Biochemist: The target is a DUF86 domain-containing protein from Demequina: MTRTEAERLGDARLHLATALEYGQHAPLEQVHLDAICMRIAAGIEALNGLSPTSRHALFGASWAAMWGMRNRIAHTYARVEREVVVATLRDDTPPLVAALDRTLEGPRKP

The starting minibinder is: MTVEKAKEIVKKYLEYFKKNANHSPNFVKFLEPEDLIDMIIEIFEDPENDSYRDLRELKKKFLNEEDYKEVIKILKENWKKYFKK

Backbone model:
């Protein structure tokens, strides 16, 4: 894993973890959902800097779907539904952070 | 017509990714044909990558060698014109 790829993975991990942190707010208001969307999109954008081989090894067919959410947020935000954002944060985002943590820690296990 | 073949390929890849995104049940709800264009170009231009084997086989079902280069050109140049909504 190159230093540049490790930096991209770290950036993505930070953004996605921040989205999860924002999701702890009760109640979730629109400003929290907007911040969550921004962080999810930024995390996916950082991952777009990985090689195609790295993205496929990490995410398989899910990468295309992840990139789709980034594009909806960046270009068609009015179509981004609140319920889908909450479900994505709750169900899809924690496994991503866990996968990033395993990748960042794997070759450097003490 | 190669434009129609390009649309058909994008549609088939959309079906593939929606079916196979097992770790992203909610991300797939955002996936649209235009989101695949860059990835399809990557697959077409790097066919030797074993990580893309299934996707290469999908390509071969729908394109002969003559149409292949023109489809890439269509996807690179004006996909919004052909794939918008």
């Amino acid at each position: 894993m190159t230093r540049t790829e490790a930096e991209r993975l770290g950036d993505a991990r930070l953004h996605l973890a921040t989205a999860l942190e924002y999701g702890q707010h009760a109640p979730l208001e629109q400003v929290h959902l907007d911040a969550i969307c921004m962080r999810i999109a930024a995390g996916i954008e950082a991952l777009n800097g990985l090689s195609p081989t790295s993205r496929h090894a990490l995410f398989g067919a899910s990468w295309a779907a992840m990139w789709g959410m980034r594009n909806r947020i960046a270009h068609t935000y009015a179509r981004v539904e609140r319920e889908v954002v909450v479900a994505t944060l709750r169900d899809d985002t924690p496994p991503l952070v866990a996968a990033l943590d395993r990748t960042l820690e794997g070759p450097r296990k003490p | 017509m190669t434009v129609e073949k390009a649309k058909e390929i994008v549609k088939k890849y959309l079906e593939y990714f929606k079916k196979n995104a097992n770790h992203s049940p909610n991300f797939v709800k955002f996936l649209e044909p235009e989101d695949l264009i860059d990835m399809i170009i990557e697959i077409f231009e790097d066919p030797e990558n074993d990580s893309y084997r299934d996707l290469r086989e999908l390509k071969k079902k729908f394109l002969n060698e003559e149409d292949y280069k023109e489809v890439i050109k269509i996807l690179k140049e004006n996909w919004k014109k052909y794939f918008k909504k």

Where do they meet?

Structural biologist: On a mostly helical target surface, where Ala65, Met66 and Met69 offer nonpolar contact and Arg72 and Asp92 supply charge. Every structure and binding effect here is computed, not measured.

Biochemist: Round one makes the binder substitutions p.Phe30Leu and p.Glu34Ala. Phe30 lies against target Met69, Arg72, Val80 and Val84; Glu34 salt-bridges that arginine. Would I regret ordering it?

Structural biologist: Probably; predicted binding gets far worse, with no reliable pose. Leucine may underfill the ring's space, and alanine cannot form the bridge.

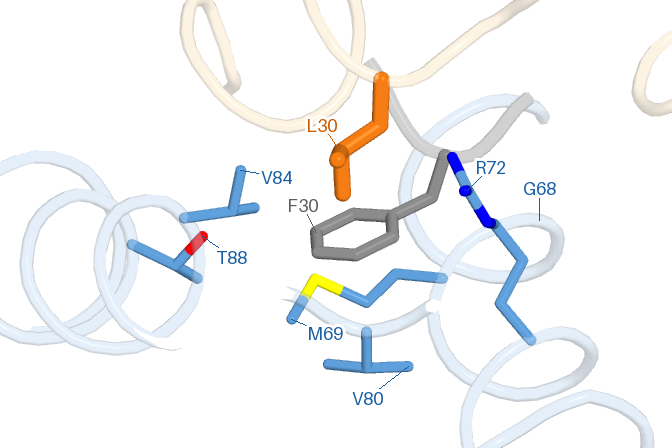
p.Phe30Leu near target Met69, Arg72 and Val84, with the old side chain gray, the new orange and the target blue. These views use one predicted model apiece and draw its polar contacts as dashes; the text follows the consensus of the predictions, so the two can differ.

Biochemist: Next come p.Ser24Glu, p.Glu34Gln, p.Ser51Tyr and p.Tyr52Ile. The old residues contact target Ser62, Arg72, His56 and Pro52, respectively. Does this outperform the baseline, our best so far?

Structural biologist: No, it is predicted to underperform badly. Its placement is uncertain, so no substitution can be singled out.

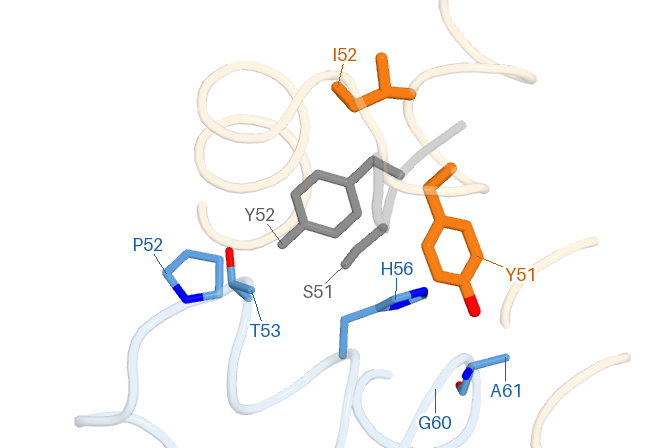
p.Ser51Tyr and p.Tyr52Ile near target Pro52 and His56, overlaid on the baseline pose.

Biochemist: Take p.Phe17Met, p.Asn26Lys, p.Phe30Leu and p.Ser51Leu. Phe17 touches target Ala61 and Ala64; Asn26 hydrogen-bonds to target Ala87 and Asp92. Does it hold on more tightly?

Structural biologist: Seemingly not; its modelled grip loosens greatly, without a dependable pose. Lysine may not reproduce asparagine's short-reach bonds, and the Phe30 ring is missing again.

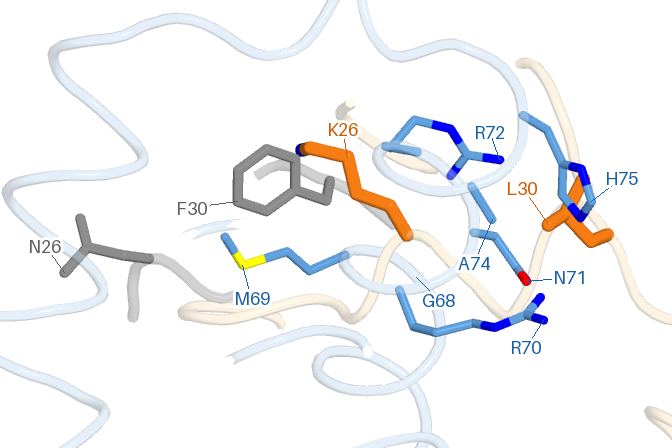
p.Phe30Leu and p.Asn26Lys, overlaid on the baseline pose, with target Met69 and Arg72.

Biochemist: Now p.Leu31Ile, p.Glu32Tyr, p.Asn49Asp and p.Tyr52Trp. On the target, Leu31 touches Ala64 and Ala65, Glu32 meets Arg72, Asn49 bonds to Thr53, and Tyr52 covers Pro52 and His56. Tighter than the baseline?

Structural biologist: No, less tight in the prediction. Contacts with target Ala64 and Pro52 disappear, as does the Thr53 bond. The reshaped hydrophobic side chains may fit less snugly.

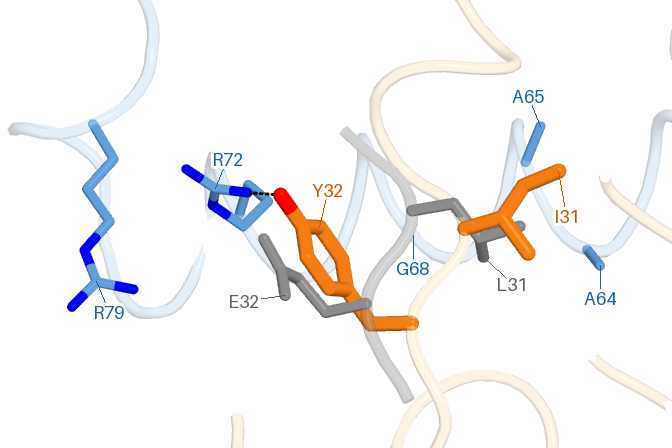
p.Leu31Ile and p.Glu32Tyr near target Ala64, Ala65 and Arg72.

Biochemist: Could p.Glu34Lys and p.Asn49Asp, at the contacts with target Arg72 and Thr53, weaken the interaction?

Structural biologist: Unlikely; predicted binding stays similar, and the baseline stands. Lys34 puts positive charge near target Arg72, but binder Glu32 takes over the bridge, perhaps compensating. Asp49 loses contact, so that bond looks dispensable too.

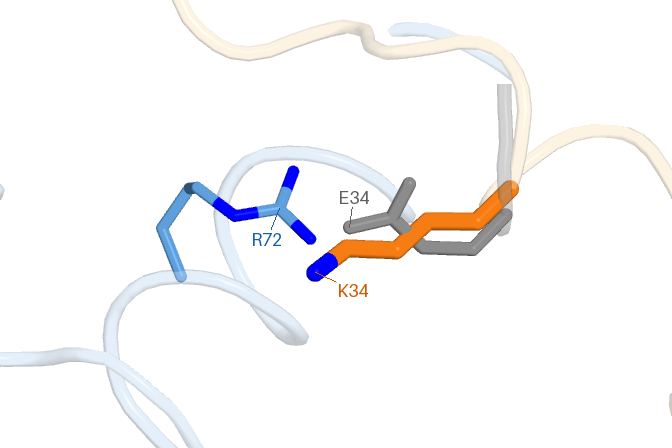
p.Glu34Lys beside target Arg72.

Biochemist: Consider p.Phe27Met and p.Asn78Arg. Phe27 nestles among target Ala65, Met66, Met69, Thr88, Asp92 and Leu96; Asn78 makes no lasting contact. Would I regret this order?

Structural biologist: No, predicted binding improves greatly, making this the baseline. Met27 keeps those contacts except Leu96, and binder His23 replaces Ser24 in bonding to target Ser62. Flexible methionine may fit better, though Arg78, still out of contact, could contribute indirectly.

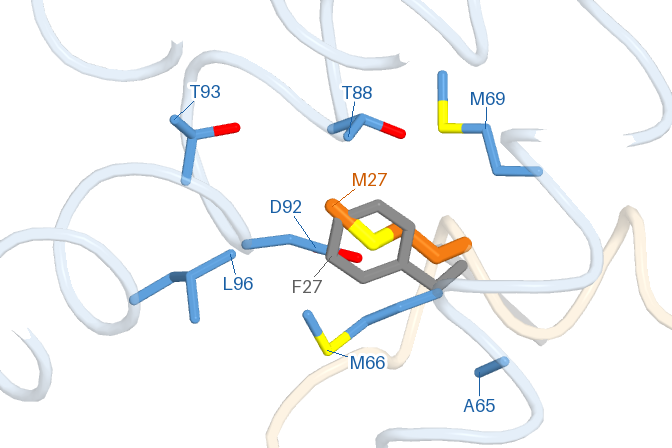
p.Phe27Met among target Met66, Met69 and Asp92.

Biochemist: Then p.Ala21His, p.Ser24Gln, p.Pro25Arg and p.Ser51Thr. Ala21 and Ser24 graze target Ser62, Pro25 rests on target Asp92, and Ser51 meets target His56. Fair to say this beats the baseline?

Structural biologist: No, it underperforms in the model. Gln24 bonds to target Asp92's backbone and Arg25 bridges to target Asp91, but binder His23 loses its bond. Removing proline's rigidity may outweigh the gains.

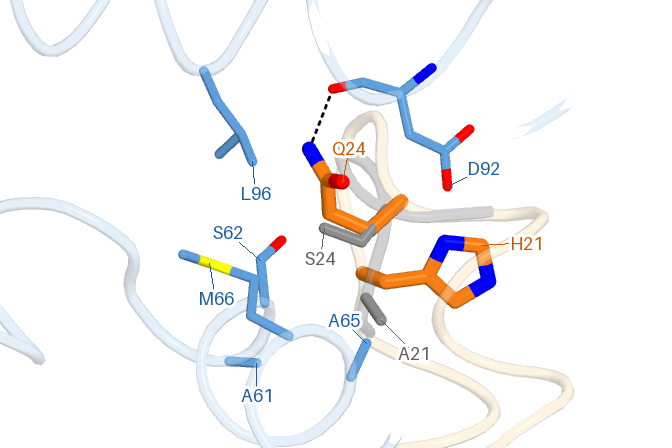
p.Ser24Gln and p.Ala21His near target Ser62 and Asp92.

Biochemist: With p.Pro25Ile and p.Val28Glu, which sit against target Asp92 and Ala65, does the grip tighten?

Structural biologist: Seemingly not; it is predicted to loosen sharply. Both contacts fade. The loop may need proline, and glutamate probably suits a nonpolar neighbor poorly.

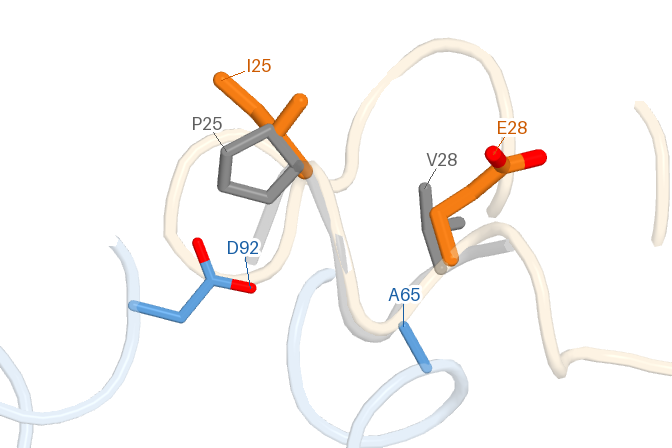
p.Pro25Ile and p.Val28Glu near target Asp92 and Ala65.

Biochemist: What about p.Lys29Gly and p.Glu42Val? Lys29 brushes target Val84; Glu42 touches target Pro52 and bridges to target Arg55. Tighter binding?

Structural biologist: No, much weaker by prediction. The bridge goes and Gly29 makes no stable contact. Glycine may also destabilize its helix.

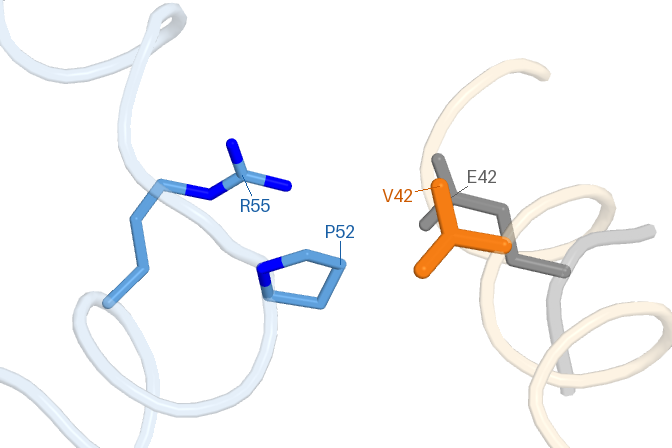
p.Glu42Val near target Pro52 and Arg55.

Biochemist: Could p.Phe17Met and p.Ala21Ile weaken things? Phe17 covers target Ala61 and Ala64; Ala21 skims target Ala61, Ser62 and Ala65.

Structural biologist: Yes, the computed weakening is large. Ile21 packs more closely, but Met17 loses target Ala64 and binder His23 loses its bond. Extra bulk may displace the loop.

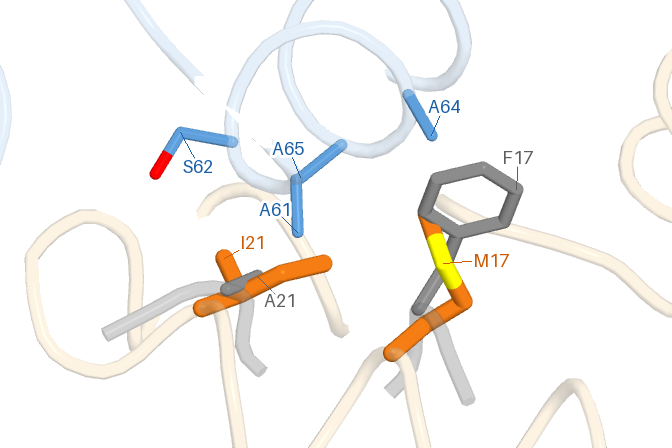
p.Ala21Ile and p.Phe17Met near target Ala61, Ser62 and Ala64.

Biochemist: This round has p.Asn22His, p.Val28Tyr, p.Leu36Trp and p.Glu42Phe. Asn22 and Leu36 graze target Ser62 and Ala64; Val28 and Glu42 meet target Ala65 and Arg55. A regrettable order?

Structural biologist: Probably; predicted binding falls steeply and no trustworthy pose emerges. So many new rings may crowd the interface.

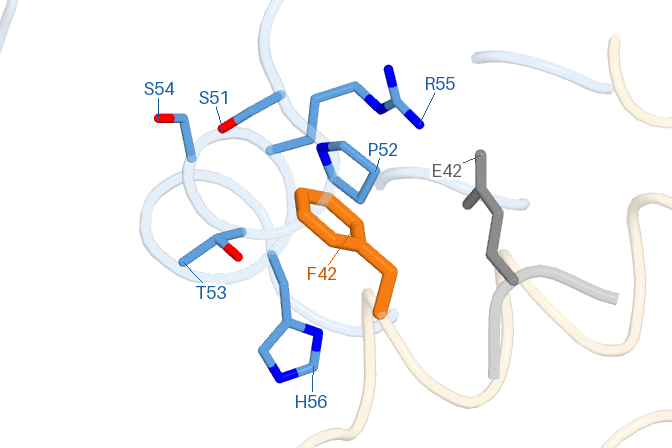
p.Glu42Phe near target Pro52 and Arg55, overlaid on the baseline pose.

Biochemist: Now p.Met27Phe and p.Phe30Leu, both at contacts with target Met69. Does that outperform the baseline?

Structural biologist: No, it is predicted to fall far short, with no convincing pose. The starting design docks with Phe27, so suspicion falls on Leu30.

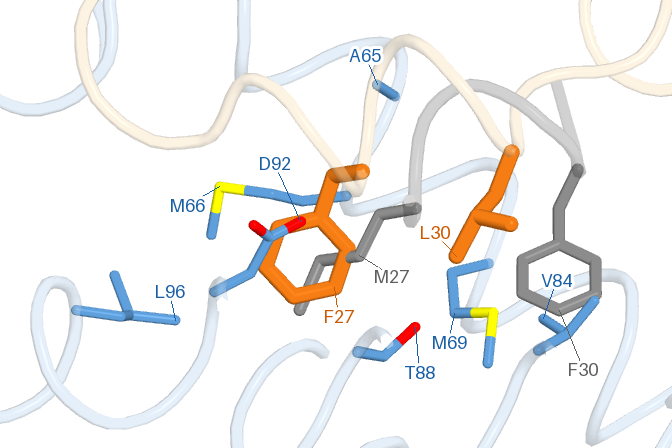
p.Met27Phe and p.Phe30Leu near target Met69, Val84 and Asp92.

Biochemist: Next are p.Glu34Val, p.Asp35Glu, p.Glu42Ser and p.Asn49Ala. Asp35 binds target Asn71 and Arg72, Glu42 bridges to target Arg55, and the others make only glancing contact. A firmer hold?

Structural biologist: Seemingly not; the modelled hold is far looser. Glu35 keeps target Asn71 but loses Arg72, and Ser42 loses its bridge. Binder Glu32 picks up that Arg72 bridge, apparently insufficiently; aspartate's shorter reach may matter.

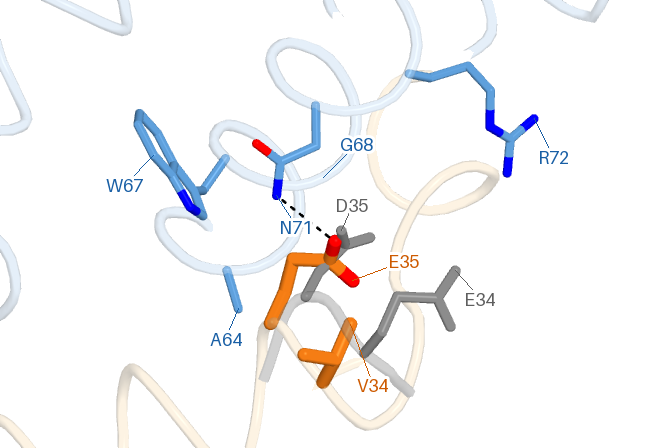
p.Asp35Glu and p.Glu34Val near target Asn71 and Arg72.

Biochemist: Take p.Val28Ala, p.Phe30His, p.Glu42Met and p.Ser51Ala, whose old residues meet target Ala65, Met69, Arg55 and His56, respectively. Tighter than the baseline?

Structural biologist: No, predicted binding is weaker. His30 keeps target Val84 but loses Met69 and Val80, perhaps being too small and polar. Met42 loses contact and Ala28 retains little, while Ala51 preserves the backbone bond.

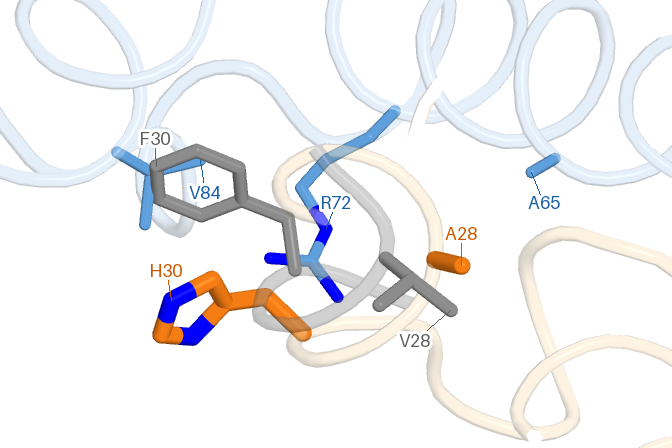
p.Phe30His and p.Val28Ala near target Ala65, Arg72 and Val84, with the old binder overlaid on the new pose.

Biochemist: Could p.Tyr16Phe, p.Ala21Leu, p.Phe30Ile and p.Glu42Tyr weaken it? Tyr16 and Ala21 brush target Ala61; Phe30 and Glu42 engage target Met69 and Arg55.

Structural biologist: Yes, severely in the prediction, and the pose is unreliable. Isoleucine may not replace a flat ring, though the other substitutions confound this.

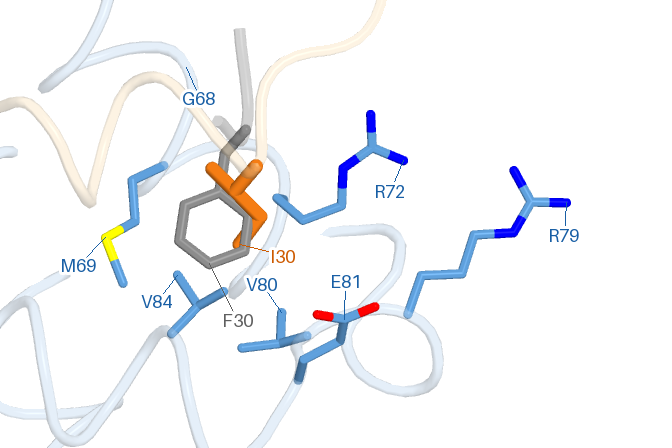
p.Phe30Ile near target Met69, Val80 and Val84.

Biochemist: Consider p.Glu32Asp and p.Glu34Asp. Glu32 currently bridges to target Arg79; Glu34 grazes target Arg72. Would I regret these?

Structural biologist: Probably; computed binding gets much worse. The Arg79 bridge vanishes, as does binder Asp35's bridge to target Arg72. Charge is conserved, so reach or local conformation may be responsible.

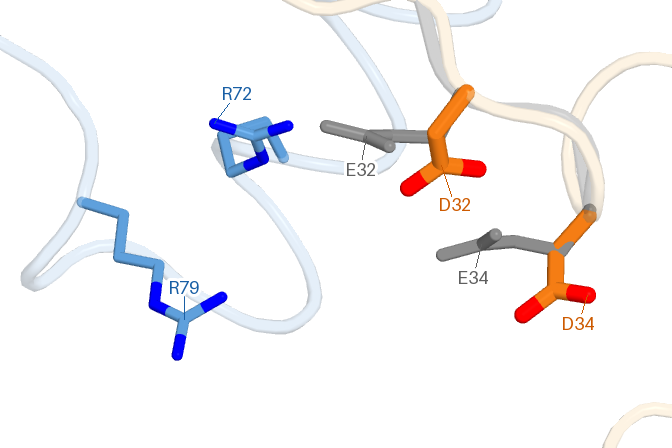
p.Glu32Asp and p.Glu34Asp near target Arg72 and Arg79.

Biochemist: Then p.Leu31Met and p.Leu36Phe. Leu31 rests on target Ala64, which Leu36 just reaches. Does this beat the baseline?

Structural biologist: No, it is predicted to trail badly. Met31 adds target Ala65, while Phe36 loses contact and binder His23 loses its bond. These shifts hardly explain so large a drop.

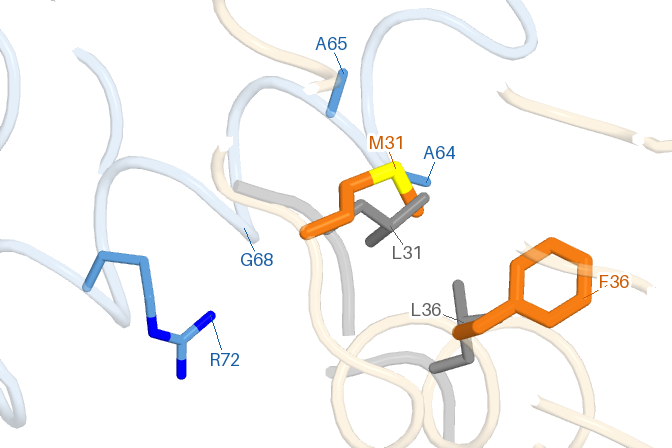
p.Leu31Met and p.Leu36Phe near target Ala64 and Ala65.

Biochemist: Now p.His23Leu, p.Ser24Ala, p.Val28Ala and p.Asp38Glu. His23's backbone bonds to target Ser62, which Ser24 grazes; Val28 touches target Ala65, and Asp38 has no regular partner. Does it hold more tightly?

Structural biologist: Seemingly yes; predicted binding improves, giving a new baseline. Leu23 keeps the bond and packs against target Phe59 and Leu96, while binder Met27 reaches target Ile44. Ala24 and Ala28 touch lightly, and Glu38 stays clear. Added hydrophobic burial is plausible, though no substitution is isolated.

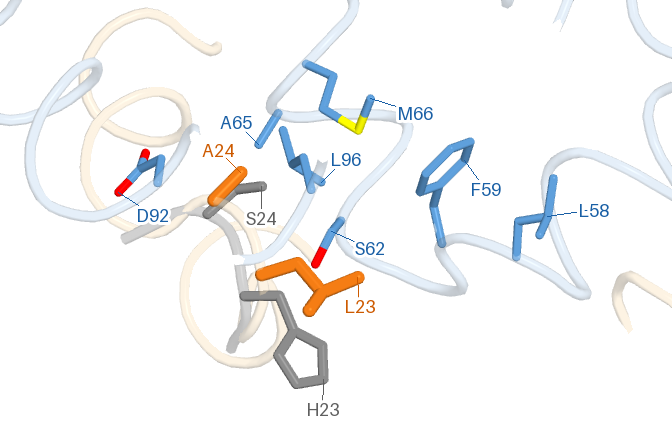
p.His23Leu and p.Ser24Ala near target Phe59, Ser62 and Leu96.

Biochemist: Which design is best overall?

Structural biologist: That one, predicted to bind far better than the start, with a confident interface. It carries p.His23Leu, p.Ser24Ala, p.Phe27Met, p.Val28Ala, p.Asp38Glu and p.Asn78Arg: MTVEKAKEIVKKYLEYFKKNANLAPNMAKFLEPEDLIEMIIEIFEDPENDSYRDLRELKKKFLNEEDYKEVIKILKERWKKYFKK

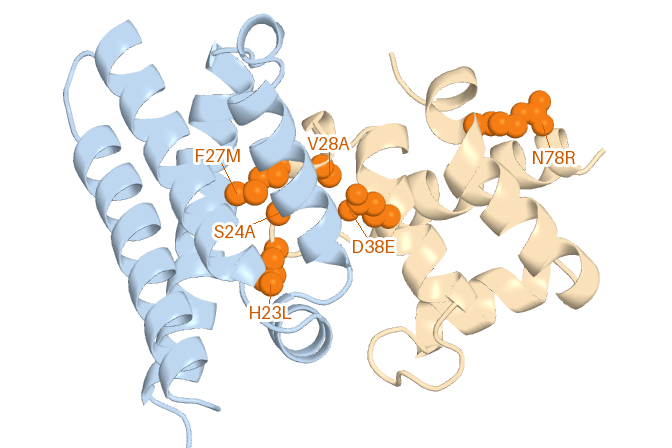
The final complex, target pale blue and binder pale orange, with side chains that differ from the start as orange spheres.

Biochemist: What does this target want?

Structural biologist: The predictions favor a hydrophobic center on the binder: Leu23 against target Phe59 and Leu96, flexible Met27 against target Met66 and Met69, and aromatic Phe30 against target Val80 and Val84. Binder Phe17 and Leu31 cover target Ala64. For polar anchors, they favor binder Asn26 at target Asp92 and short, acidic Asp35 at target Asn71 and Arg72, with Pro25 retained in the loop.

They disfavor replacing binder Phe30, enlarging positions 21 or 36, putting charge or bulk at 28, and shortening both glutamates at 32 and 34. Variants replacing Glu42 also fare poorly, although its bridge is absent from the final model. All these lessons come from combined substitutions, so each position's share remains an inference.